The surface that the binder covered on this target, an HPt domain-containing protein from Aureimonas, was almost entirely helical. It mixed leucine, isoleucine and alanine with polar and charged side chains. All structures and binding effects described here were computed, and none was measured.

Target sequence: MNQRRRVLDRQSGETAEAARPSRARPIDLVHLAGQTLGDRALEREILGLMAIQVEQCSARLGTANDGERRSLAHAIKGAARNIGAFALADRAEVSENHPGDSLATASLLAEMQRTGAFIRTLLG

Starting design, a 77-residue minibinder: MRRAAARRRRRGIGNLLVLLYIYNPEDGDDRALARIAEILDDEEEREEFVEYLREEFRGYPDIVRRAERVLRRLRRQ

Predicted structure:
């Protein structure tokens, strides 16, 4: 009977992801708009490219050695900071500093998936 | 003043485009080059971007090599 949307749907589940105070959305869209000076075509292109990179880098991280993981994490951190994906950048920084830490990698992968899903919602 | 923030922003966009080139084997240098050229139409900014990439990705020779390949095409006329 969980298809009811009463309390369960309106509790913190979906709202927590969108409304949590520290990082309600994976990407700070105000930051991104500032980076592109309001060029909407460029914004959409950057978001699409980021979604592809998140997907490709996630696949690579699953089989990467420590050196590759460090390199991928460094690149992800830089791109994430640029577009305003600050939670993603934080996870990438931890993995860059501890490339052998499987918990850090798992946390990075989870945030990459969350960010990619958000982008697909924006572009869809 | 105002130029430092704008330059940092353009550099960040350039990094994203180079990152896409590095990890998207179907896209050649031309797509990244075209977008970088549209963003960095000032020769001094392009040289600053090259220096930034070498410094930012020091210790990551694969990234630097691919980025330099992309930027080499920006110098052709």
């Amino acid at each position: 009977m969980n298809q009811r949307r009463r309390v369960l749907d309106r509790q913190s589940g979906e709202t927590a992801e969108a409304a949590r105070p520290s990082r309600a959305r994976p990407i700070d869209l105000v930051h991104l708009a500032g980076q592109t000076l309001g060029d909407r075509a460029l914004e959409r292109e950057i978001l699409g490219l980021m979604a592809i990179q998140v997907e490709q880098c996630s696949a690579r991280l699953g089989t990467a050695n420590d050196g590759e993981r460090r390199s991928l994490a460094h690149a992800i951190k830089g791109a994430a900071r640029n577009i305003g994906a600050f939670a993603l950048a934080d996870r990438a920084e931890v993995s860059e500093n501890h490339p052998g830490d499987s918990l850090a990698t798992a946390s990075l992968l989870a945030e990459m998936q969350r960010t990619g899903a958000f982008i697909r919602t924006l572009l869809g | 003043m105002r130029r430092a923030a704008a330059r940092r922003r353009r550099r960040g966009i350039g990094n994203l485009l180079v990152l896409l080139y590095i990890y998207n084997p179907e896209d050649g240098d031309d797509r990244a080059l075209a977008r970088i050229a549209e963003i960095l139409d000032d020769e001094e900014e392009r040289e600053e971007f090259v220096e930034y990439l070498r410094e930012e990705f020091r210790g990551y020779p694969d990234i630097v090599r691919r980025a330099e390949r992309v930027l080499r095409r920006l110098r052709r006329q």

Every edit was made in the binder, and the partners named for a binder residue belong to the target. Each mutant was built on the best design so far and compared with it.

The first mutant carried Leu20Ala, in helix 1. The starting design had no reliable placement on the target, so Leu20 had no assignable partners. Predicted affinity was essentially unchanged. The mutant could not be placed either, and the starting design was retained.

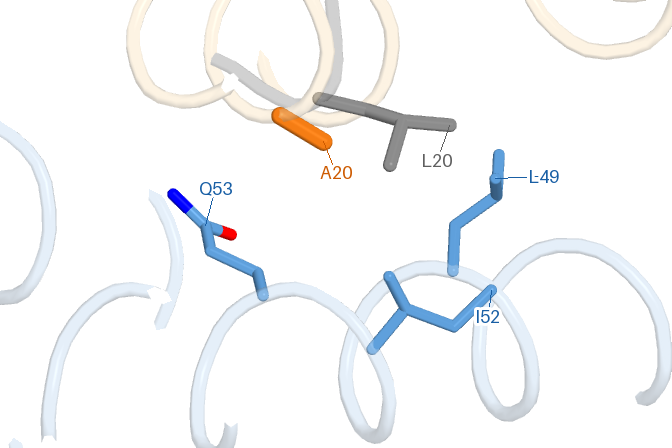
Leu20Ala with target Leu49, Ile52 and Gln53; close-ups show the old side chain in gray, the new one in orange and target residues in blue. The close-ups each come from a single predicted structure, whose polar contacts are dashed; some don't hold up in repeat predictions, and the text doesn't count them.

Tyr60Lys exchanged an aromatic loop residue, likewise without known partners, for a flexible cation. The mutant underperformed in silico. With neither design docked convincingly, no contact could explain the difference.

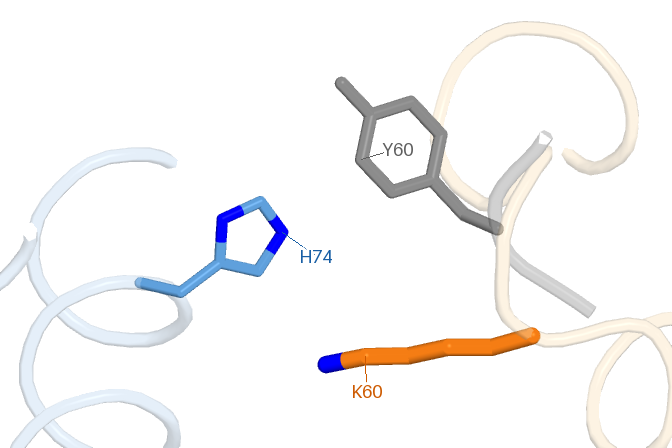
Tyr60Lys with target His74.

Asn15Tyr and Leu17Phe in helix 1 were combined with Ile63Leu in helix 4, all at positions with no established contacts. Predicted affinity rose, and this became the best design so far. A defined complex emerged, with Tyr15 against target Asn82, Phe17 on Glu45, Ile46 and Leu49, and Leu63 on Ser71. The aromatic rings may have supplied surface to bury, although no edit could be credited individually.

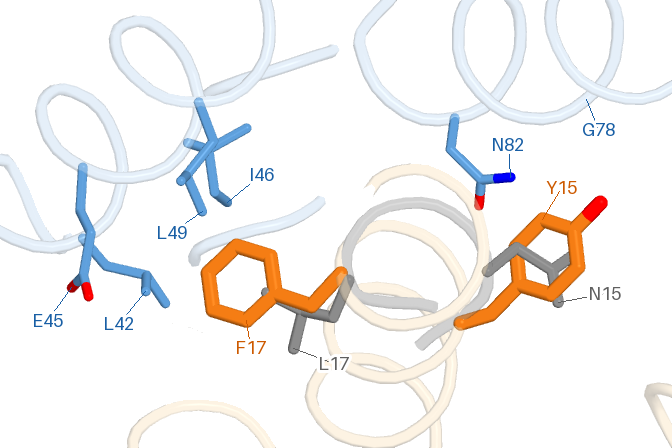
Leu17Phe and Asn15Tyr with target Glu45, Ile46, Leu49 and Asn82.

Asp27Glu, Glu56Arg and Phe57Tyr came next. Asp27, in a loop, grazed target Gln56. In helix 3, the binder's Glu56 made a backbone hydrogen bond to target His74, and Phe57 rested on the same histidine. The set was expected to hurt, and the binding mode became uncertain. Reversing a charge and adding a hydroxyl beside His74 may have disturbed that patch.

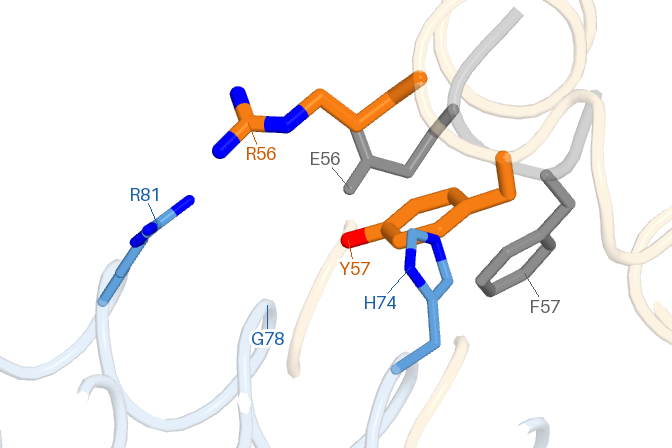
Phe57Tyr and Glu56Arg with target His74, Gly78 and Arg81.

Asp27Tyr, on its own, replaced the aspartate that brushed target Gln56 with an aromatic residue. The result was a large predicted gain, and the edit was carried forward. Tyr27 lay on target Leu49 and Ile52, nonpolar side chains that probably suited a ring much better than a carboxylate. Elsewhere, binder Ile13 moved from Leu42 to Gln35, Leu63 reached His74, Tyr15 left Asn82, and Arg66 came near the like-charged target Arg60.

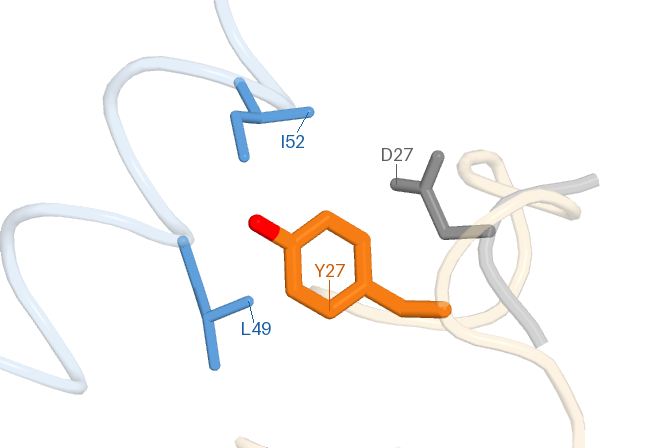
Asp27Tyr with target Leu49 and Ile52.

Another mutant joined Gly12Ala, Tyr60His and Leu63Lys. Gly12 only skimmed target Asn82, while Leu63 leaned on Ser71 and His74. Tyr60 lay against Arg70, Ser71 and His74 and hydrogen-bonded to Arg70 and Glu96. By the model, the mutant was far less likely to bind, and it had no dependable pose. Histidine may have been too short to reach tyrosine's partners, and lysine brought positive charge toward Arg70.

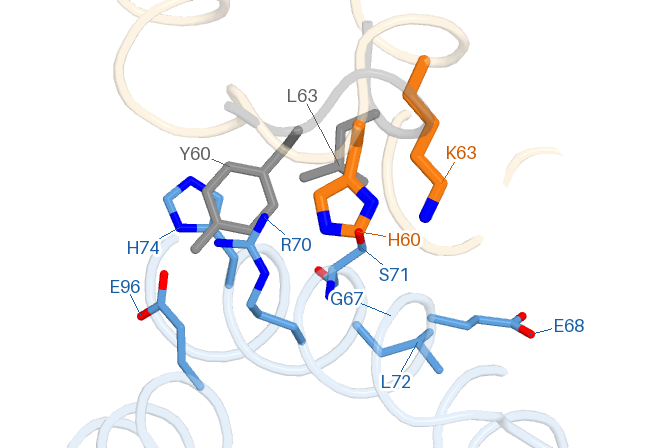
Tyr60His and Leu63Lys with target Arg70, Ser71, His74 and Glu96.

Arg9Lys altered a helix 1 residue that hydrogen-bonded to the backbone of target Gly34 and lay along Gln35 and Leu37. Predicted affinity fell sharply. Lys9 kept only Leu37, and binder Tyr60 lost its hydrogen bond to Arg70. Since the charge was conserved, the reach and flat, multi-donor shape of the guanidinium group were probably what mattered.

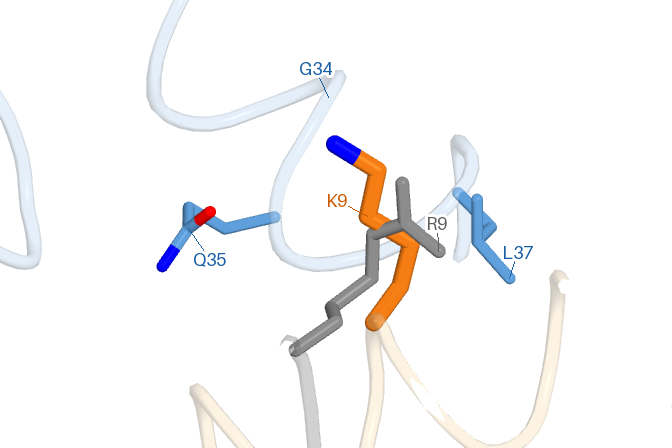
Arg9Lys with target Gly34, Gln35 and Leu37.

Tyr27Phe was tested with Arg35Glu and Asp62Glu. Tyr27 covered target Leu49 and Ile52, the binder's Arg35 in helix 2 formed a salt bridge with Glu45, and Asp62 in helix 4 hydrogen-bonded to Ser71. A large predicted loss followed, with no trustworthy placement. Turning a salt bridge into two facing acids was a plausible cause, though the other edits may have contributed.

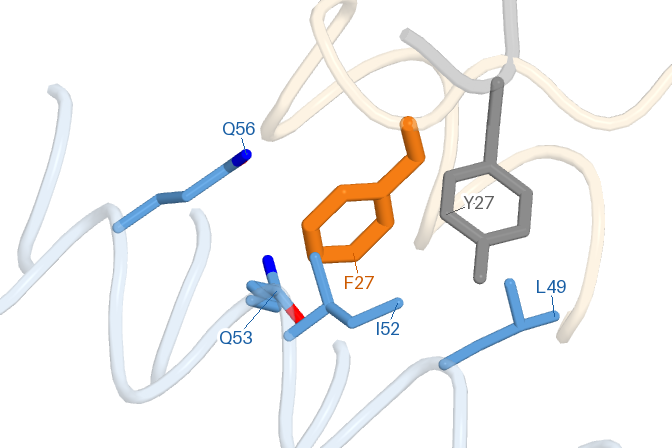
Tyr27Phe with target Leu49, Ile52, Gln53 and Gln56.

Phe57Asn put a small amide in place of a ring that now only lightly touched target His74. This edit was expected to hurt. Asn57 gained a hydrogen bond to His74, but binder Asp62 and Leu63 both lost Ser71, and Tyr23 lost target Arg60. The phenylalanine may have helped position neighboring parts of the binder, a role the new bond could not replace.

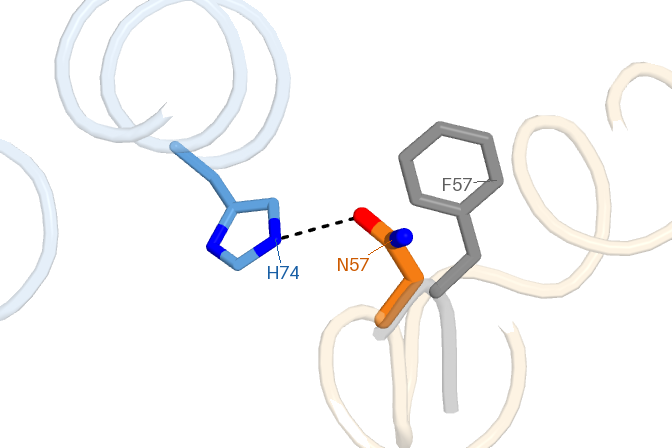
Phe57Asn with target His74.

Arg9Asn, Asp62Leu and Arg66Lys changed, respectively, the arginine on target Gly34, Gln35 and Leu37, the aspartate bonded to Ser71, and the arginine near Arg60. The combination underperformed badly in silico. Asn9 kept the Gly34 hydrogen bond but none of the packing, and neither Leu62 nor Lys66 held a stable contact, although binder Ile13 regained Leu42. The shorter residue at 9 and the missing bond at 62 could both have been costly.

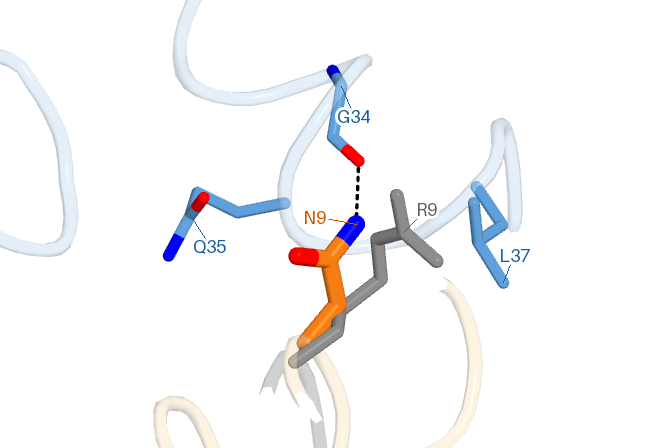
Arg9Asn with target Gly34, Gln35 and Leu37.

Leu16Asn was paired with Glu43Pro. Leu16, in helix 1, nestled among target Ile46, Ala79, Asn82 and Ile83, whereas Glu43, in helix 3, had no lasting partner. Predicted affinity dropped steeply. Asn16 touched only Ala79, Pro43 made no stable contact, and binder Tyr23 and Leu63 lost Arg60 and His74, respectively. An amide probably fitted this largely nonpolar site poorly, and proline may also have strained its helix.

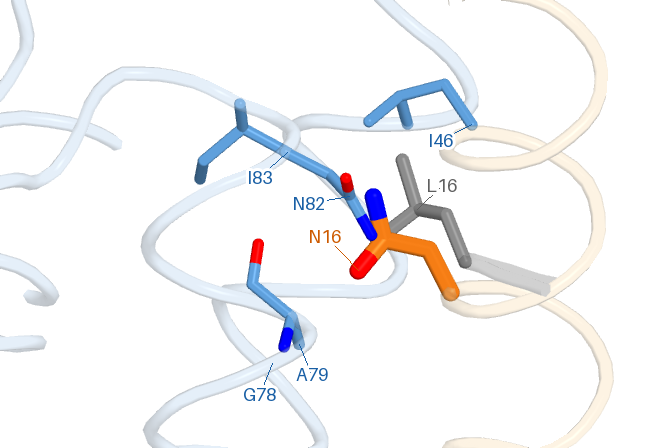
Leu16Asn with target Ile46, Ala79, Asn82 and Ile83.

Ala6Leu enlarged a helix 1 residue with no regular partner, while Arg9Lys again replaced the arginine on target Gly34, Gln35 and Leu37. The pair was less likely to bind, by the model. Leu6 reached Leu37, but Lys9 retained only Gln35, and contacts shifted along the helix, with binder Leu16 losing Ile46. The loss was milder than with Arg9Lys alone, so the leucine may have partly compensated.

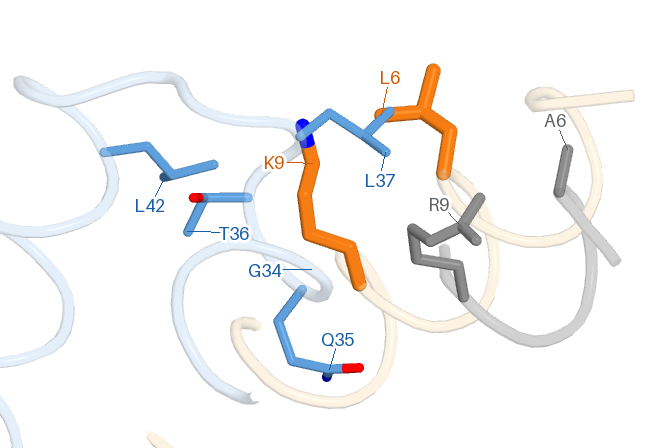
Arg9Lys and Ala6Leu with target Gly34, Gln35 and Leu37.

Leu16Asn was then made singly, removing the leucine from among target Ile46, Ala79, Asn82 and Ile83. It gave a large predicted loss. Asn16 contacted only Asn82, while binder Tyr23 lost Cys57 and Arg60 and Leu63 lost His74. The edit thus sufficed without the proline, suggesting that nonpolar packing here steadied the wider interface.

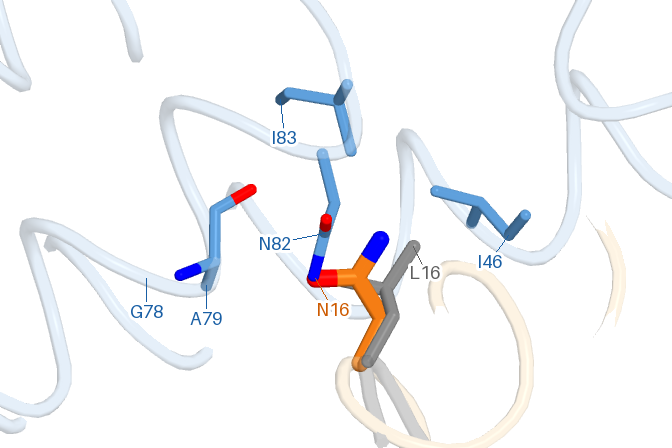
Leu16Asn with target Ile46, Ala79, Asn82 and Ile83.

Arg2Ser was combined with Leu20Ala. Arg2, in the N-terminal loop, had no persistent partner, and Leu20 now pressed on target Leu49, Met50 and Gln53. The mutant outperformed the best design so far by a wide margin in silico and replaced it. Ser2 stayed clear of the target, and Ala20 touched only Leu49. Binder Ile13 gained Ile46, Tyr23 gained Gln53 and Glu56 added a hydrogen bond to His74, while Ile13, Phe17 and Leu63 gave up Gln35, Leu42 and His74, respectively.

A smaller residue at 20 may have let helix 1 settle more snugly. However, Leu20Ala alone had been neutral in the undocked starting design, and the two edits were not separated here.

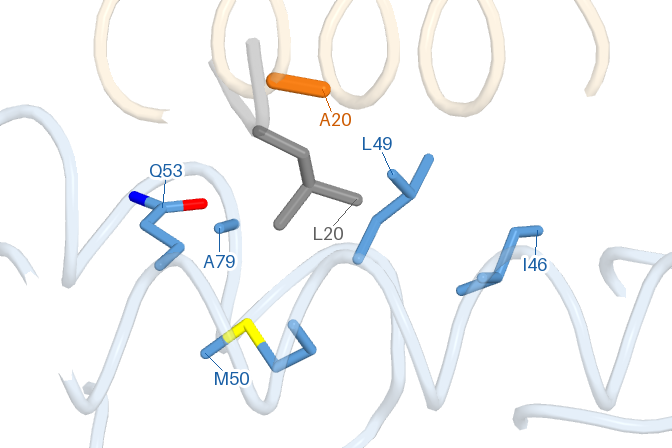
Leu20Ala with target Leu49, Met50 and Gln53.

Tyr23His, Asn24His and Glu56Lys followed. Tyr23, in helix 1, spanned target Gln53, Cys57, Leu72 and Ala75. Asn24, in the following loop, touched Ile52, and Glu56 made two hydrogen bonds to His74. Together the edits were expected to hurt greatly. His23 kept only Cys57 and Lys56 only the backbone bond, while His24 added target Gln56. That one new contact probably could not offset the lost packing and hydrogen bond.

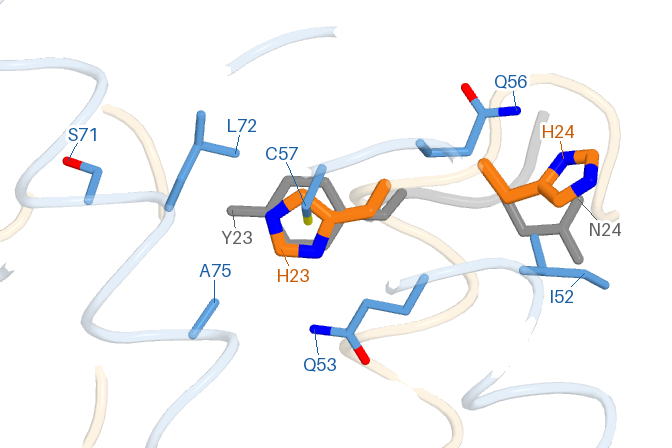
Tyr23His and Asn24His with target Ile52, Gln53, Gln56, Cys57, Leu72 and Ala75.

Gly12Arg, Leu16Trp and Ala20Tyr enlarged three residues on one face of helix 1. Gly12 lay at the edge of target Asn82, Leu16 sat among Ile46, Ala79, Asn82 and Ile83, and Ala20 met Leu49. Predicted affinity fell a long way, and the model no longer settled on a pose. The combined bulk probably kept the helix from seating.

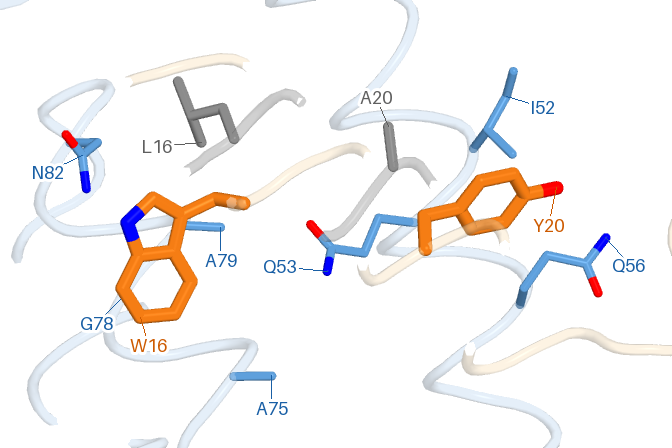
Leu16Trp and Ala20Tyr with target Gln53, Ala75, Ala79 and Asn82.

Leu16Asn returned alone in the Ser2 and Ala20 background, where the leucine had the same four partners. The mutant was much less likely to bind, by the model. Asn16 touched target Ala79 and hydrogen-bonded to Asn82, binder Gly12 added a backbone bond to Asn82, and Phe17 regained Leu42. These additions apparently did not make up for leaving the two target isoleucines.

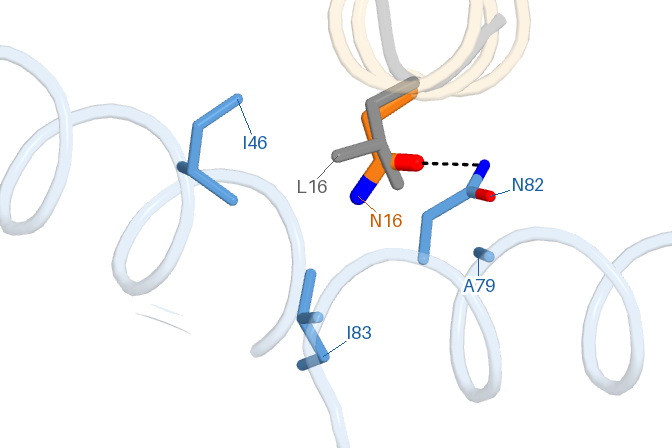
Leu16Asn with target Ile46, Ala79, Asn82 and Ile83.

Tyr15Arg and Tyr60Trp replaced two tyrosines. Tyr15 lay over target Gly78, and Tyr60 covered Arg70, Ser71 and His74 while hydrogen-bonding to Glu96. The predicted loss was large, and the mutant could not be reliably docked. Tryptophan lacked the hydroxyl that presumably reached Glu96, and arginine may have covered the glycine less well than a ring.

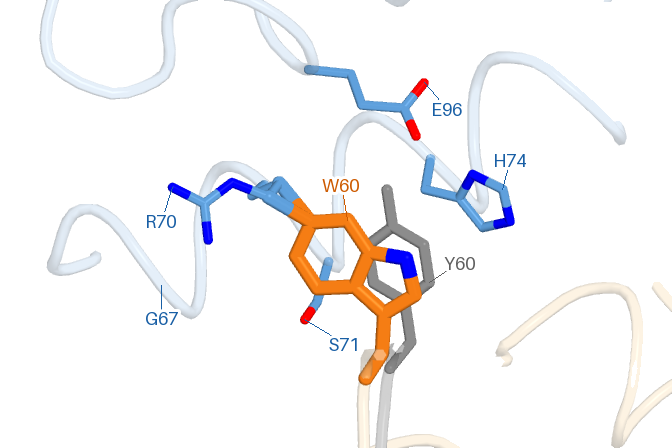
Tyr60Trp with target Arg70, Ser71, His74 and Glu96.

Arg9His was coupled with Phe17Asn. Arg9 now hydrogen-bonded to the backbone of target Gln35 and lay along Gln35 and Leu37, while Phe17 rested on Glu45 and Leu49. The pair underperformed heavily in silico, leaving no credible pose. Histidine probably lacked arginine's reach, and asparagine offered Leu49 little nonpolar surface.

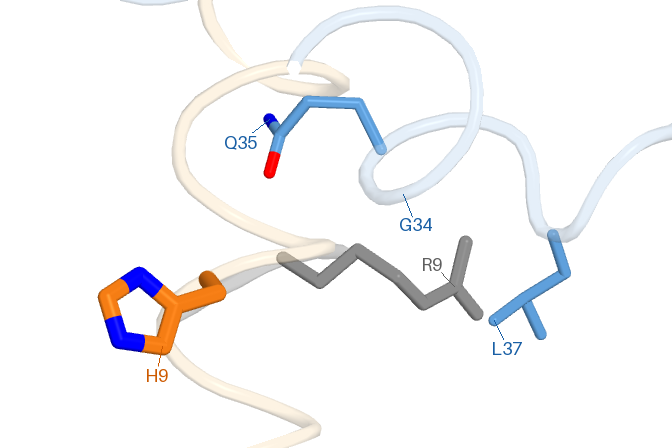
Arg9His with target Gly34, Gln35 and Leu37.

The best design overall carried Arg2Ser, Asn15Tyr, Leu17Phe, Leu20Ala, Asp27Tyr and Ile63Leu. It far outperformed the starting design in silico, and its interface was modelled with confidence.

Final design: MSRAAARRRRRGIGYLFVLAYIYNPEYGDDRALARIAEILDDEEEREEFVEYLREEFRGYPDLVRRAERVLRRLRRQ

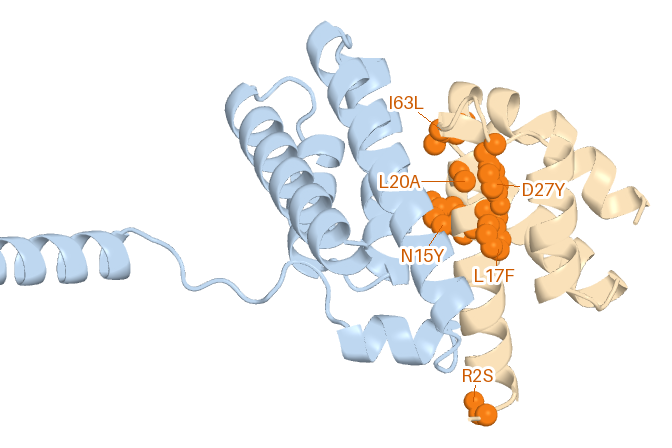
The whole final complex, with the target in pale blue, the binder in pale orange and side chains that differ from the start as orange spheres.

The predictions favored a binder that laid helix 1 and the following loop along the target's nonpolar residues. Single edits gave the firmest evidence, supporting leucine at binder position 16 against target Ile46, Ala79 and Ile83, tyrosine at 27 on Leu49, arginine at 9 beside Gln35 and Leu37, and phenylalanine at 57 by His74. Combined edits pointed less certainly to aromatic rings at 15, 17 and 23 and a small residue at 20. They were also consistent with keeping the binder's polar anchors: Arg35 to target Glu45, Glu56 to His74, Tyr60 to Glu96 and Asp62 to Ser71.

The predictions disfavored trading nonpolar packing for a hydrogen bond at 16 or 57 and treating lysine as equivalent to arginine at 9. Mutants that crowded positions 12, 16 and 20 together, or included a charge reversal at 35 or 56, were also expected to bind less well.